The target was a fungal glycolipid transfer protein domain-containing protein.

Target sequence: MTRANSLEHLSRTIAIMPDFFDNLRRSYVDVSIDESGINTAEFLEASEGLVSMFDLIGSAAFSVVQKDMTGNVKKIRDRQLAHPSTSMTLESLVENEVKEKNRTATQGLLWLTRGLSFTAAALRRNVDNSAEELSTSFTKAYESTLRKHHSMLVRPVFSLAMKACPYRKDFYEKLGSDQAKVQQQLQQWLGALEKIVASLNVFYEKTQYGKGL

Starting nanobody, numbered sequentially like the target: QVQLVESGGGSVQAGGSLRLSCAASGKISSFEFVGWFRQAPGKEREGVAALYISLGLTYYADSVKGRFTVSLDNAKNTVYLQMNSLKPEDTALYYCAASRTVVNSGLTTKNIEYWGQGTQVTVSA

In silico complex, binder last:
Amino acid sequence: MTRANSLEHLSRTIAIMPDFFDNLRRSYVDVSIDESGINTAEFLEASEGLVSMFDLIGSAAFSVVQKDMTGNVKKIRDRQLAHPSTSMTLESLVENEVKEKNRTATQGLLWLTRGLSFTAAALRRNVDNSAEELSTSFTKAYESTLRKHHSMLVRPVFSLAMKACPYRKDFYEKLGSDQAKVQQQLQQWLGALEKIVASLNVFYEKTQYGKGL
Amino acid sequence: QVQLVESGGGSVQAGGSLRLSCAASGKISSFEFVGWFRQAPGKEREGVAALYISLGLTYYADSVKGRFTVSLDNAKNTVYLQMNSLKPEDTALYYCAASRTVVNSGLTTKNIEYWGQGTQVTVSA
């Protein structure tokens, strides 16, 4: 009788195949936001998950983008670990850092936010336009988000990275075998990411703490 | 610490050629970025040509495409800028620059790790 229940449970477990979003330590959906701001530890954990998505692209040029984002996460985390009681939210972390005439984590969060905005715009474009290849989606997103912040020295690196995008089909297959499930998960995750990025963009615009960084 | 020393500047008539050299005291192959900037009087420093060493990528400003060539000699630890078909508009102080990484905030004049002292290029009409 208990053996029959174990086989039934195992059979149901086998039918559910974990995908990229199932294996995330933290989804952007699960990042806490309240009136004081965006939870720092949860945001950083979710952002590490996004950086790991670039591994699915597997291009040397995109590894430069990954290293850039990972470095920005580290800048923020180092500040959080050094000043835990004043770094519970990203907004608090920045407010307190700027009072100390220090901009390391503030710069890190600014540039991480810009990279996340670019990625979100590219993925939103690709999700909304099912015939579009990732190279086009990332190229158009770059033109509308990140390019204006880059010098002519950085632009060729991103141009190379966007040429190295996998085919749309291959990328989505790497996310998971159940495409309907992957699309539902991506929509929820992307929607949460877009809200966080929008909030951070408003924060930097309103406060001007990112000026000159 | 790495030192960068430029040489090869001088005066030339329009249409002429010059070859700039940038000798590095450290191992240049350890950098992601090596390149050339220039600054004309009263203007901001601008990027001219670059090598992204591990990516095998070169960059040229539109104003110099087809006329300038950046190259690297690992054995001599030296970066070159071959400048052909020079124009008076190319008159500037030319700087060699290098960074170990394409840094988090992008490559700007504020975040490049190493700069040379500069070498003057003057192109007369």
């Amino acid at each position: 009788m208990t053996r029959a229940n174990s086989l039934e449970h195992l059979s149901r477990t086998i039918a559910i195949m974990p995908d990229f979003f199932d294996n995330l330590r933290r989804s952007y959906v699960d990042v806490s936001i309240d009136e004081s701001g965006i939870n720092t530890a949860e945001f950083l954990e979710a952002s590490e998950g996004l950086v790991s998505m670039f591994d699915l692209i597997g291009s040397a040029a995109f590894s430069v983008v990954q290293k850039d984002m990972t470095g920005n996460v580290k800048k923020i985390r180092d500040r959080q670990l050094a000043h835990p009681s004043t770094s519970m939210t990203l907004e608090s972390l920045v407010e307190n850092e700027v009072k100390e005439k220090n901009r390391t984590a503030t710069q890190g969060l600014l540039w991480l936010t810009r990279g996340l905005s670019f990625t979100a715009a590219a993925l939103r474009r690709n999700v909304d336009n099912s015939a579009e290849e990732l190279s086009t989606s990332f190229t158009k997103a770059y033109e509308s988000t990140l390019r204006k912040h880059h010098s002519m020295l950085v632009r060729p690196v991103f141009s190379l990275a966007m040429k190295a995008c996998p085919y749309r089909k291959d990328f989505y297959e790497k996310l998971g075998s159940d495409q309907a499930k992957v699309q539902q998960q991506l929509q929820q995750w992307l929607g949460a990411l877009e809200k966080i990025v929008a909030s951070l963009n408003v924060f930097y615009e309103k406060t001007q703490y990112g000026k000159g960084l | 610490q790495v030192q960068l020393v430029e040489s090869g500047g001088g005066s030339v008539q329009a249409g002429g050629s010059l070859r700039l050299s940038c000798a590095a005291s450290g191992k240049i192959s350890s950098f992601e970025f090596v390149g050339w900037f220039r600054q004309a009087p009263g203007k901001e420093r601008e990027g001219v040509a670059a090598l992204y060493i591990s990516l095998g990528l070169t960059y040229y400003a539109d104003s110099v495409k087809g006329r300038f060539t950046v190259s690297l000699d690992n054995a001599k630890n030296t970066v070159y800028l071959q400048m052909n078909s020079l124009k008076p508009e190319d008159t500037a102080l030319y700087y060699c620059a290098a960074s170990r990484t394409v840094v988090n905030s992008g490559l700007t004049t504020k975040n490049i790790e190493y700069w040379g002292q500069g070498t003057q290029v003057t192109v007369s009409a």

All structures and outcomes here came from computational prediction, not measurement, and may not reflect real binding.

Predicted binding verdict, Tyr52Glu in the binder: worsened. In the starting design, the first reference, this CDR2 tyrosine lay against target Leu153 and Val157 and hydrogen-bonded to the Leu153 backbone. With glutamate, the complex could not be placed reliably. A charged side chain probably suited this hydrophobic patch poorly.

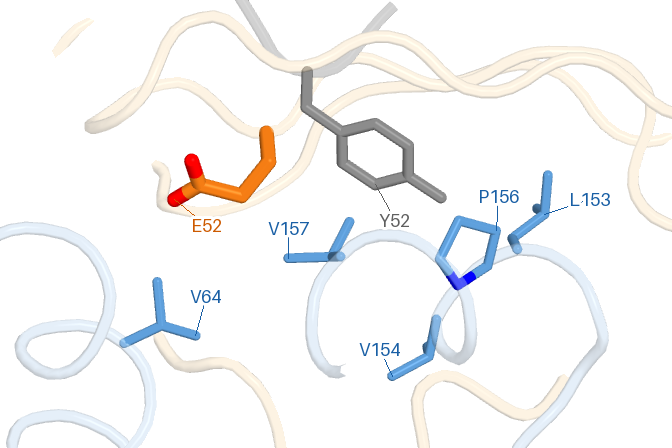
Tyr52Glu near target Leu153 and Val157, with the old side chain gray, the new one orange and the target blue. The close-ups each come from a single predicted structure, whose polar contacts are dashed; only those that persist from model to model count as bonds in the text.

Tyr59Phe on the binder: predicted binding up against the reference. The CDR2 tyrosine had touched target Met152, Leu153 and Pro156, while phenylalanine kept only Pro156. Elsewhere, the backbones of binder Val102 and Val103 gained hydrogen bonds to target Asp68, so the benefit may have come from resettling across the interface. This design became the reference.

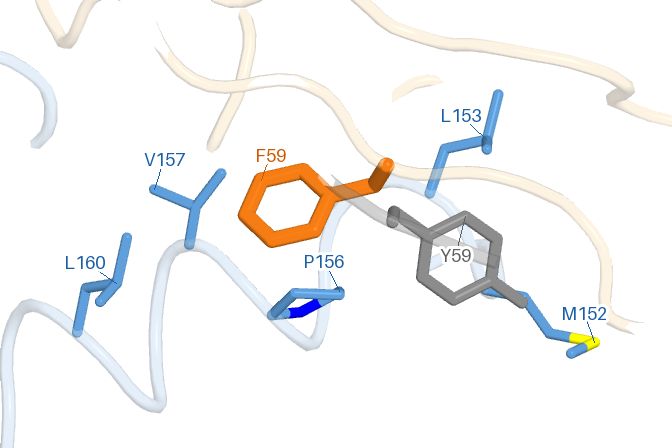
Tyr59Phe beside target Met152, Leu153 and Pro156.

For Gly106Leu, the predicted outcome was a loss of affinity. The CDR3 glycine had hydrogen-bonded through its backbone to target Ser151, whereas leucine made no lasting contact. The newly gained backbone bonds to target Asp68 also went. The loop probably needed glycine's small size or flexibility here.

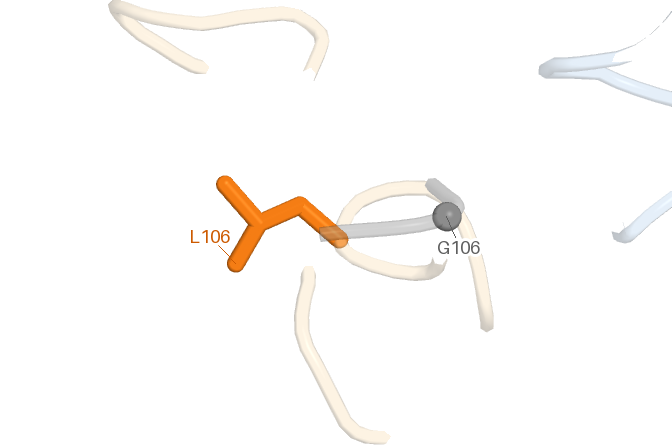
Gly106Leu, with the old binder overlaid on the new pose and no target residue near enough to draw.

The modeled complex suggested that Ser105Arg tightened binding. Serine, in CDR3, had only grazed the target. Arginine lay against target Gln107 and Trp111 and hydrogen-bonded to Gln107, while binder Tyr52, Leu55 and Leu57 gained hydrophobic contacts. Its longer reach apparently outweighed the like charge of nearby target Lys75. The swap was carried forward.

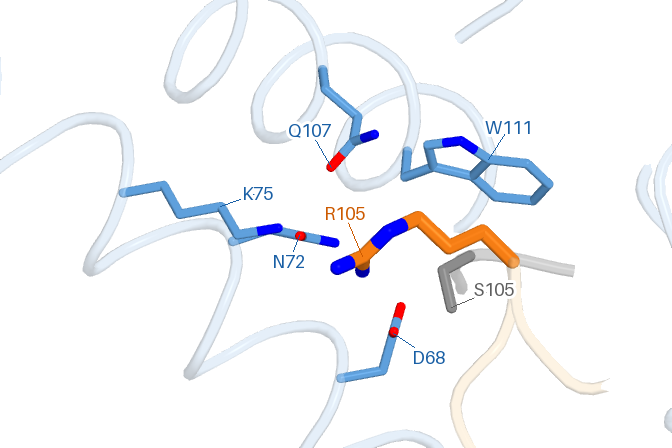
Ser105Arg among target Lys75, Gln107 and Trp111.

With Tyr52Phe, predicted binding got much worse. Removing the hydroxyl ended the hydrogen bond to the target Leu153 backbone, and the ring retained only Val157. The binder shifted, and its Leu55 and Leu57 lost contact with target Leu160 and Pro156, respectively. The hydroxyl seemed to help fix CDR2 in place.

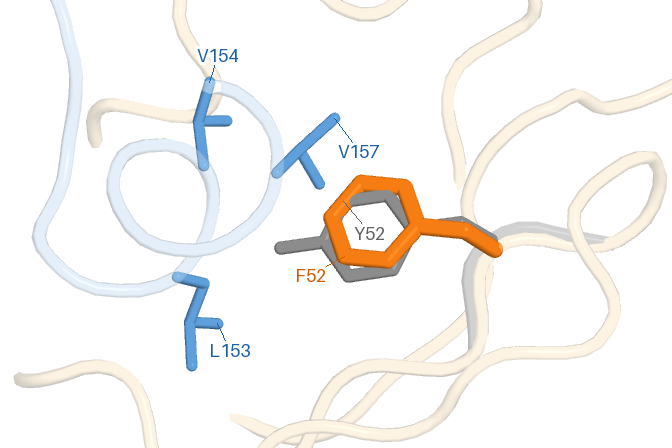
Tyr52Phe near target Leu153 and Val157, with the old binder overlaid on the new pose.

Predicted binding verdict, Val103Thr in the binder: improved. Both side chains at this CDR3 position only brushed target Asp68 and Val154. Binder Arg105 moved away from target Lys75 but also lost its hydrogen bond to Gln107, so the contacts gave no clear explanation. The design became the reference, now holding Phe59, Thr103 and Arg105.

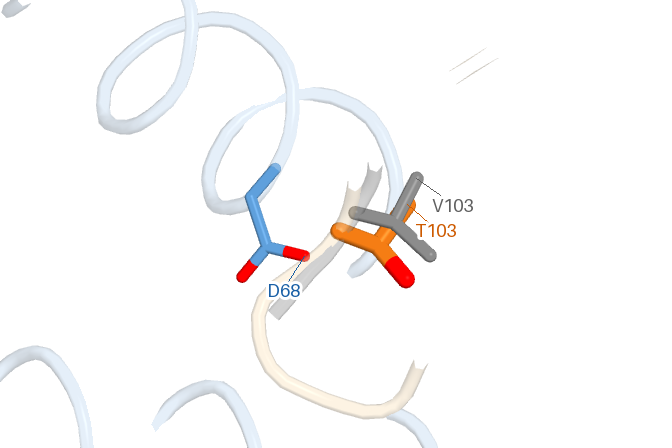
Val103Thr beside target Asp68.

Phe59Tyr on the binder: predicted binding flat against the reference. Either ring rested on target Leu153, and the restored hydroxyl added no bond. The earlier advantage of phenylalanine therefore seemed to depend on the surrounding sequence. Phe59 stayed.

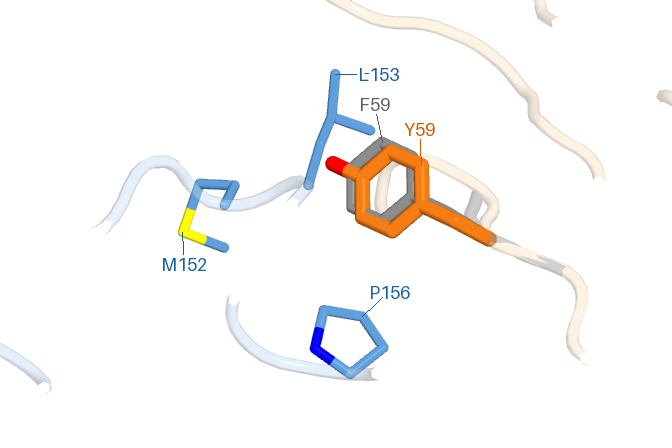
Phe59Tyr beside target Met152, Leu153 and Pro156.

For Leu107Trp, the predicted outcome was a large loss of affinity. Tryptophan kept the CDR3 leucine's contacts with target Leu153 and Val154, but the backbone hydrogen bond to target Ser151 disappeared. The bulkier ring may have pushed the loop out of bonding position.

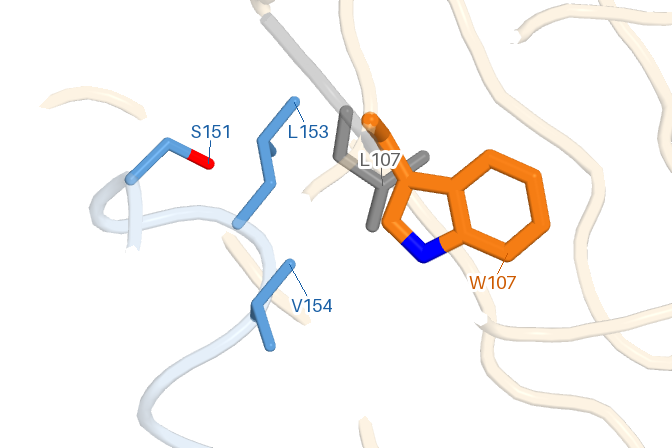
Leu107Trp near target Ser151, Leu153 and Val154.

The modeled complex suggested that Tyr52Phe, made this time in the reference containing Thr103, greatly loosened binding. Again both the hydrogen bond and the side-chain contact with target Leu153 vanished, leaving Val157, and binder Leu57 came off target Pro156. The repeat strengthened the inference that the hydroxyl mattered as well as the ring.

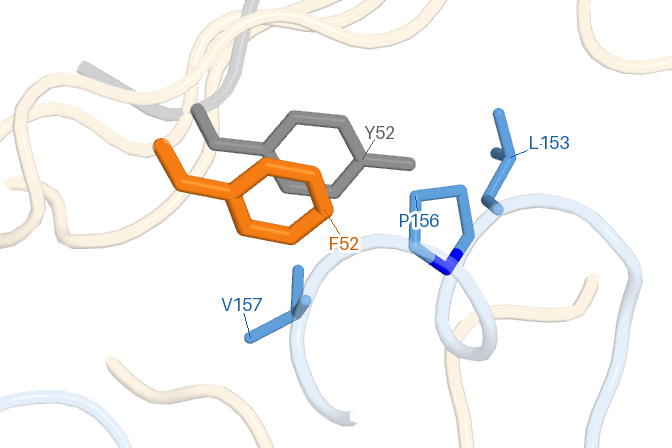
Tyr52Phe near target Leu153, Pro156 and Val157.

With Gly106His, predicted binding got much worse. In this reference the glycine only skimmed target Ser151 and Val154, and histidine made similarly faint contacts with Trp111, His149 and Val154. Binder Asn104, however, lost its close fit against target His150 and Phe158. As with leucine, a large side chain here appeared to disturb the neighboring loop.

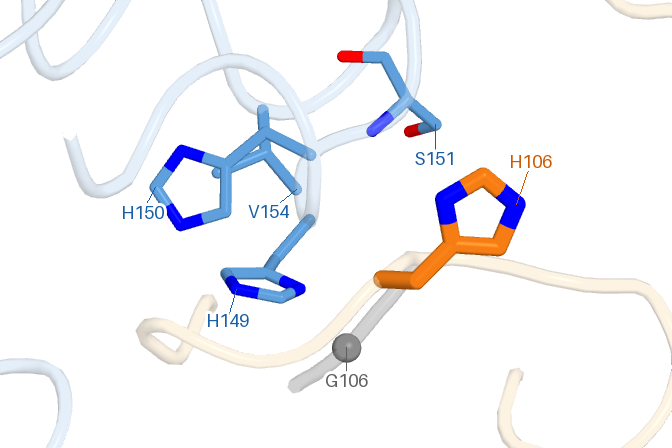
Gly106His near target His149, His150, Ser151 and Val154.

Predicted binding verdict, Phe33Ile in the binder: sharply worsened. The CDR1 phenylalanine had pressed against target Leu153, but isoleucine held no stable contact. Hydrophobicity alone was apparently insufficient without the ring's reach and flat face.

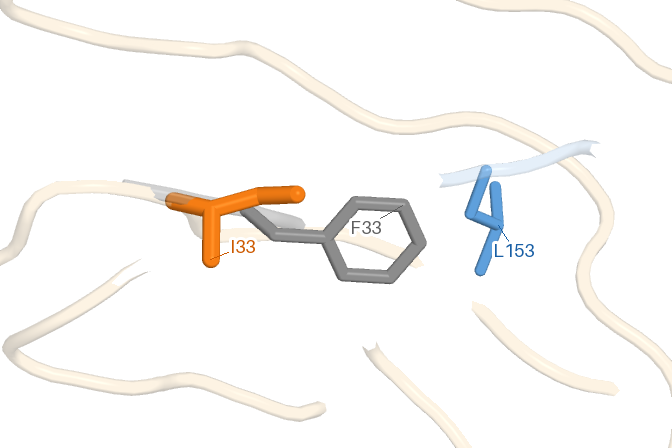
Phe33Ile beside target Leu153.

Phe59His on the binder: predicted binding far down against the reference. Histidine left target Leu153 for Met152 and Pro156 and hydrogen-bonded to the Met152 backbone. Meanwhile binder Tyr52 lost its ring contact with Leu153, and binder Leu107 lost its bond to target Ser151. The smaller, more polar ring probably supported this cluster less well than phenylalanine or tyrosine, despite the new bond.

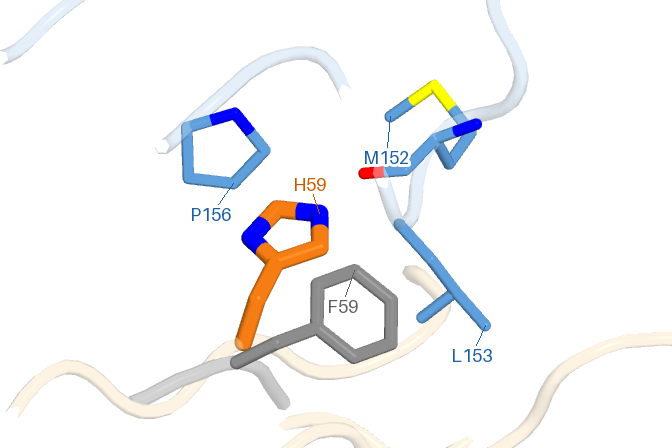
Phe59His beside target Met152, Leu153 and Pro156.

For Phe33Asp, the predicted outcome was a large loss of affinity. Where phenylalanine had covered target Leu153, aspartate offered a short, charged group, and no trustworthy binding arrangement emerged. Losing the ring and placing a charge beside leucine could both have contributed.

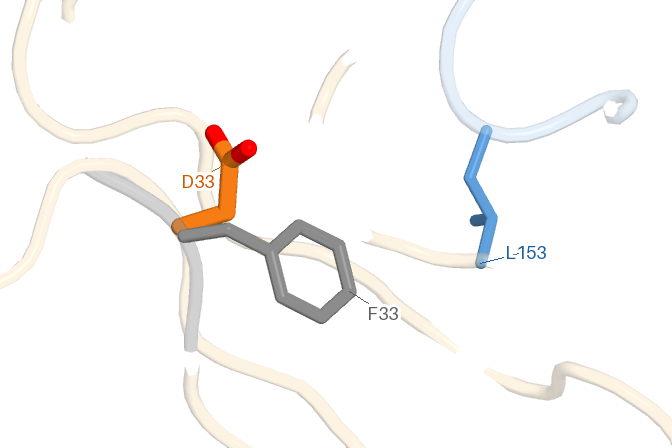
Phe33Asp near target Leu153, with the variant overlaid on the earlier design's pose.

The modeled complex suggested that Phe33Val greatly loosened binding. Valine did not maintain the contact with target Leu153, and the ring of binder Tyr52 lost it too. Like isoleucine, valine seemed too short to stand in for phenylalanine.

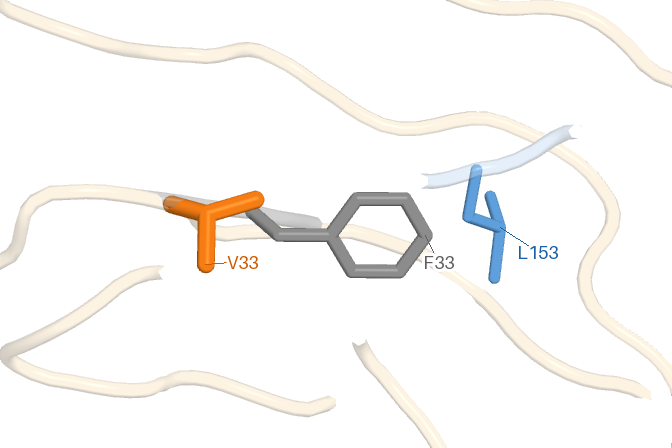
Phe33Val beside target Leu153.

With Thr108Ser, predicted binding got worse. The CDR3 threonine had been in marginal contact with target Ser151, and serine formed nothing persistent. Binder Asn104 traded its close fit against target His150 for a backbone hydrogen bond. These small changes did not readily explain the decline, though threonine's methyl group may have steadied the loop.

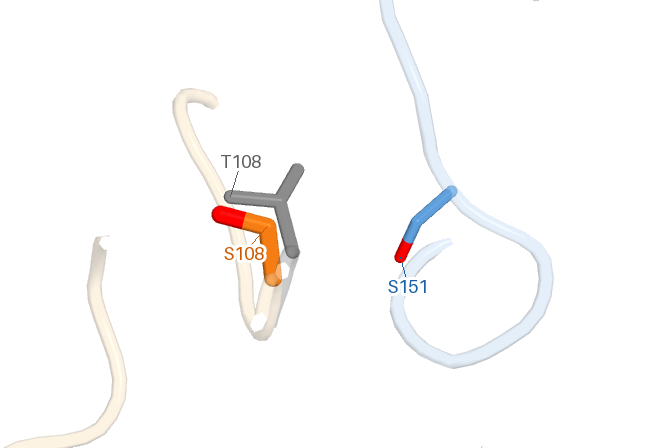
Thr108Ser near target Ser151.

Predicted binding verdict, Asn104Ser in the binder: improved. Serine preserved the CDR3 asparagine's hydrogen bonds to target Asp68 and His150, including the backbone bond to Asp68. It still lay against Trp111 and His150 but no longer reached Leu146 or Phe158. A smaller polar group may have made the same bonds with less crowding. The swap was kept.

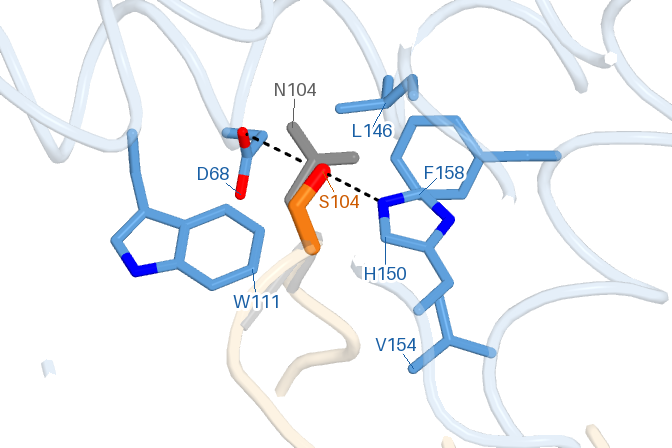
Asn104Ser among target Asp68, Trp111, Leu146, His150 and Phe158.

That design was the best overall, differing from the start by Tyr59Phe + Val103Thr + Asn104Ser + Ser105Arg. It was predicted to bind far better than the starting nanobody, with a confidently modeled interface.

Final sequence: QVQLVESGGGSVQAGGSLRLSCAASGKISSFEFVGWFRQAPGKEREGVAALYISLGLTFYADSVKGRFTVSLDNAKNTVYLQMNSLKPEDTALYYCAASRTVTSRGLTTKNIEYWGQGTQVTVSA

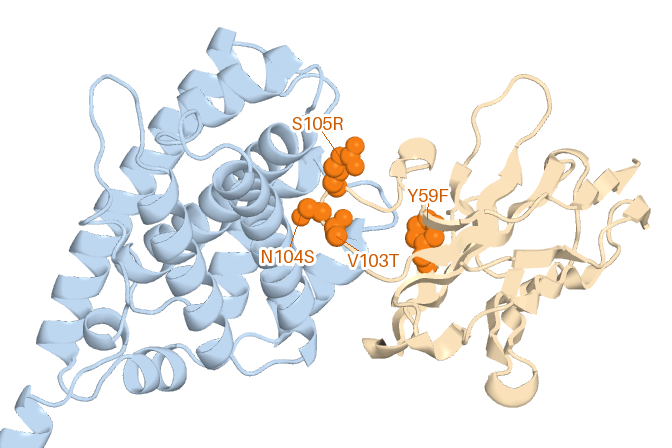
The final complex, with the target pale blue, the binder pale orange and the side chains changed from the start as orange spheres.

The predictions favored a binder that surrounded target Leu153 with hydrophobic side chains: Phe33, framework Phe37, Tyr52, Leu107 and either phenylalanine or tyrosine at 59. Position 33 appeared to need its large ring, and position 52 both its ring and the hydroxyl that bonded to the Leu153 backbone. Binder Leu55, Leu57 and Val102 extended this nonpolar surface across target Val64, Pro156, Val157 and Leu160, and binder Glu32 formed a salt bridge with target Lys67, although these positions were never varied.

In CDR3, the predictions favored a small hydrogen-bonding residue at 104 for target Asp68 and His150, a long arginine at 105 against target Gln107 and Trp111, and glycine at 106. Leucine at 107 allowed a backbone bond to target Ser151, and threonine was preferred at 103 and 108 for less clear reasons. The swaps to avoid, on these predictions, were acidic residues at 33 or 52, shorter aliphatic residues at 33, phenylalanine at 52, histidine at 59 and added bulk at 106 or 107.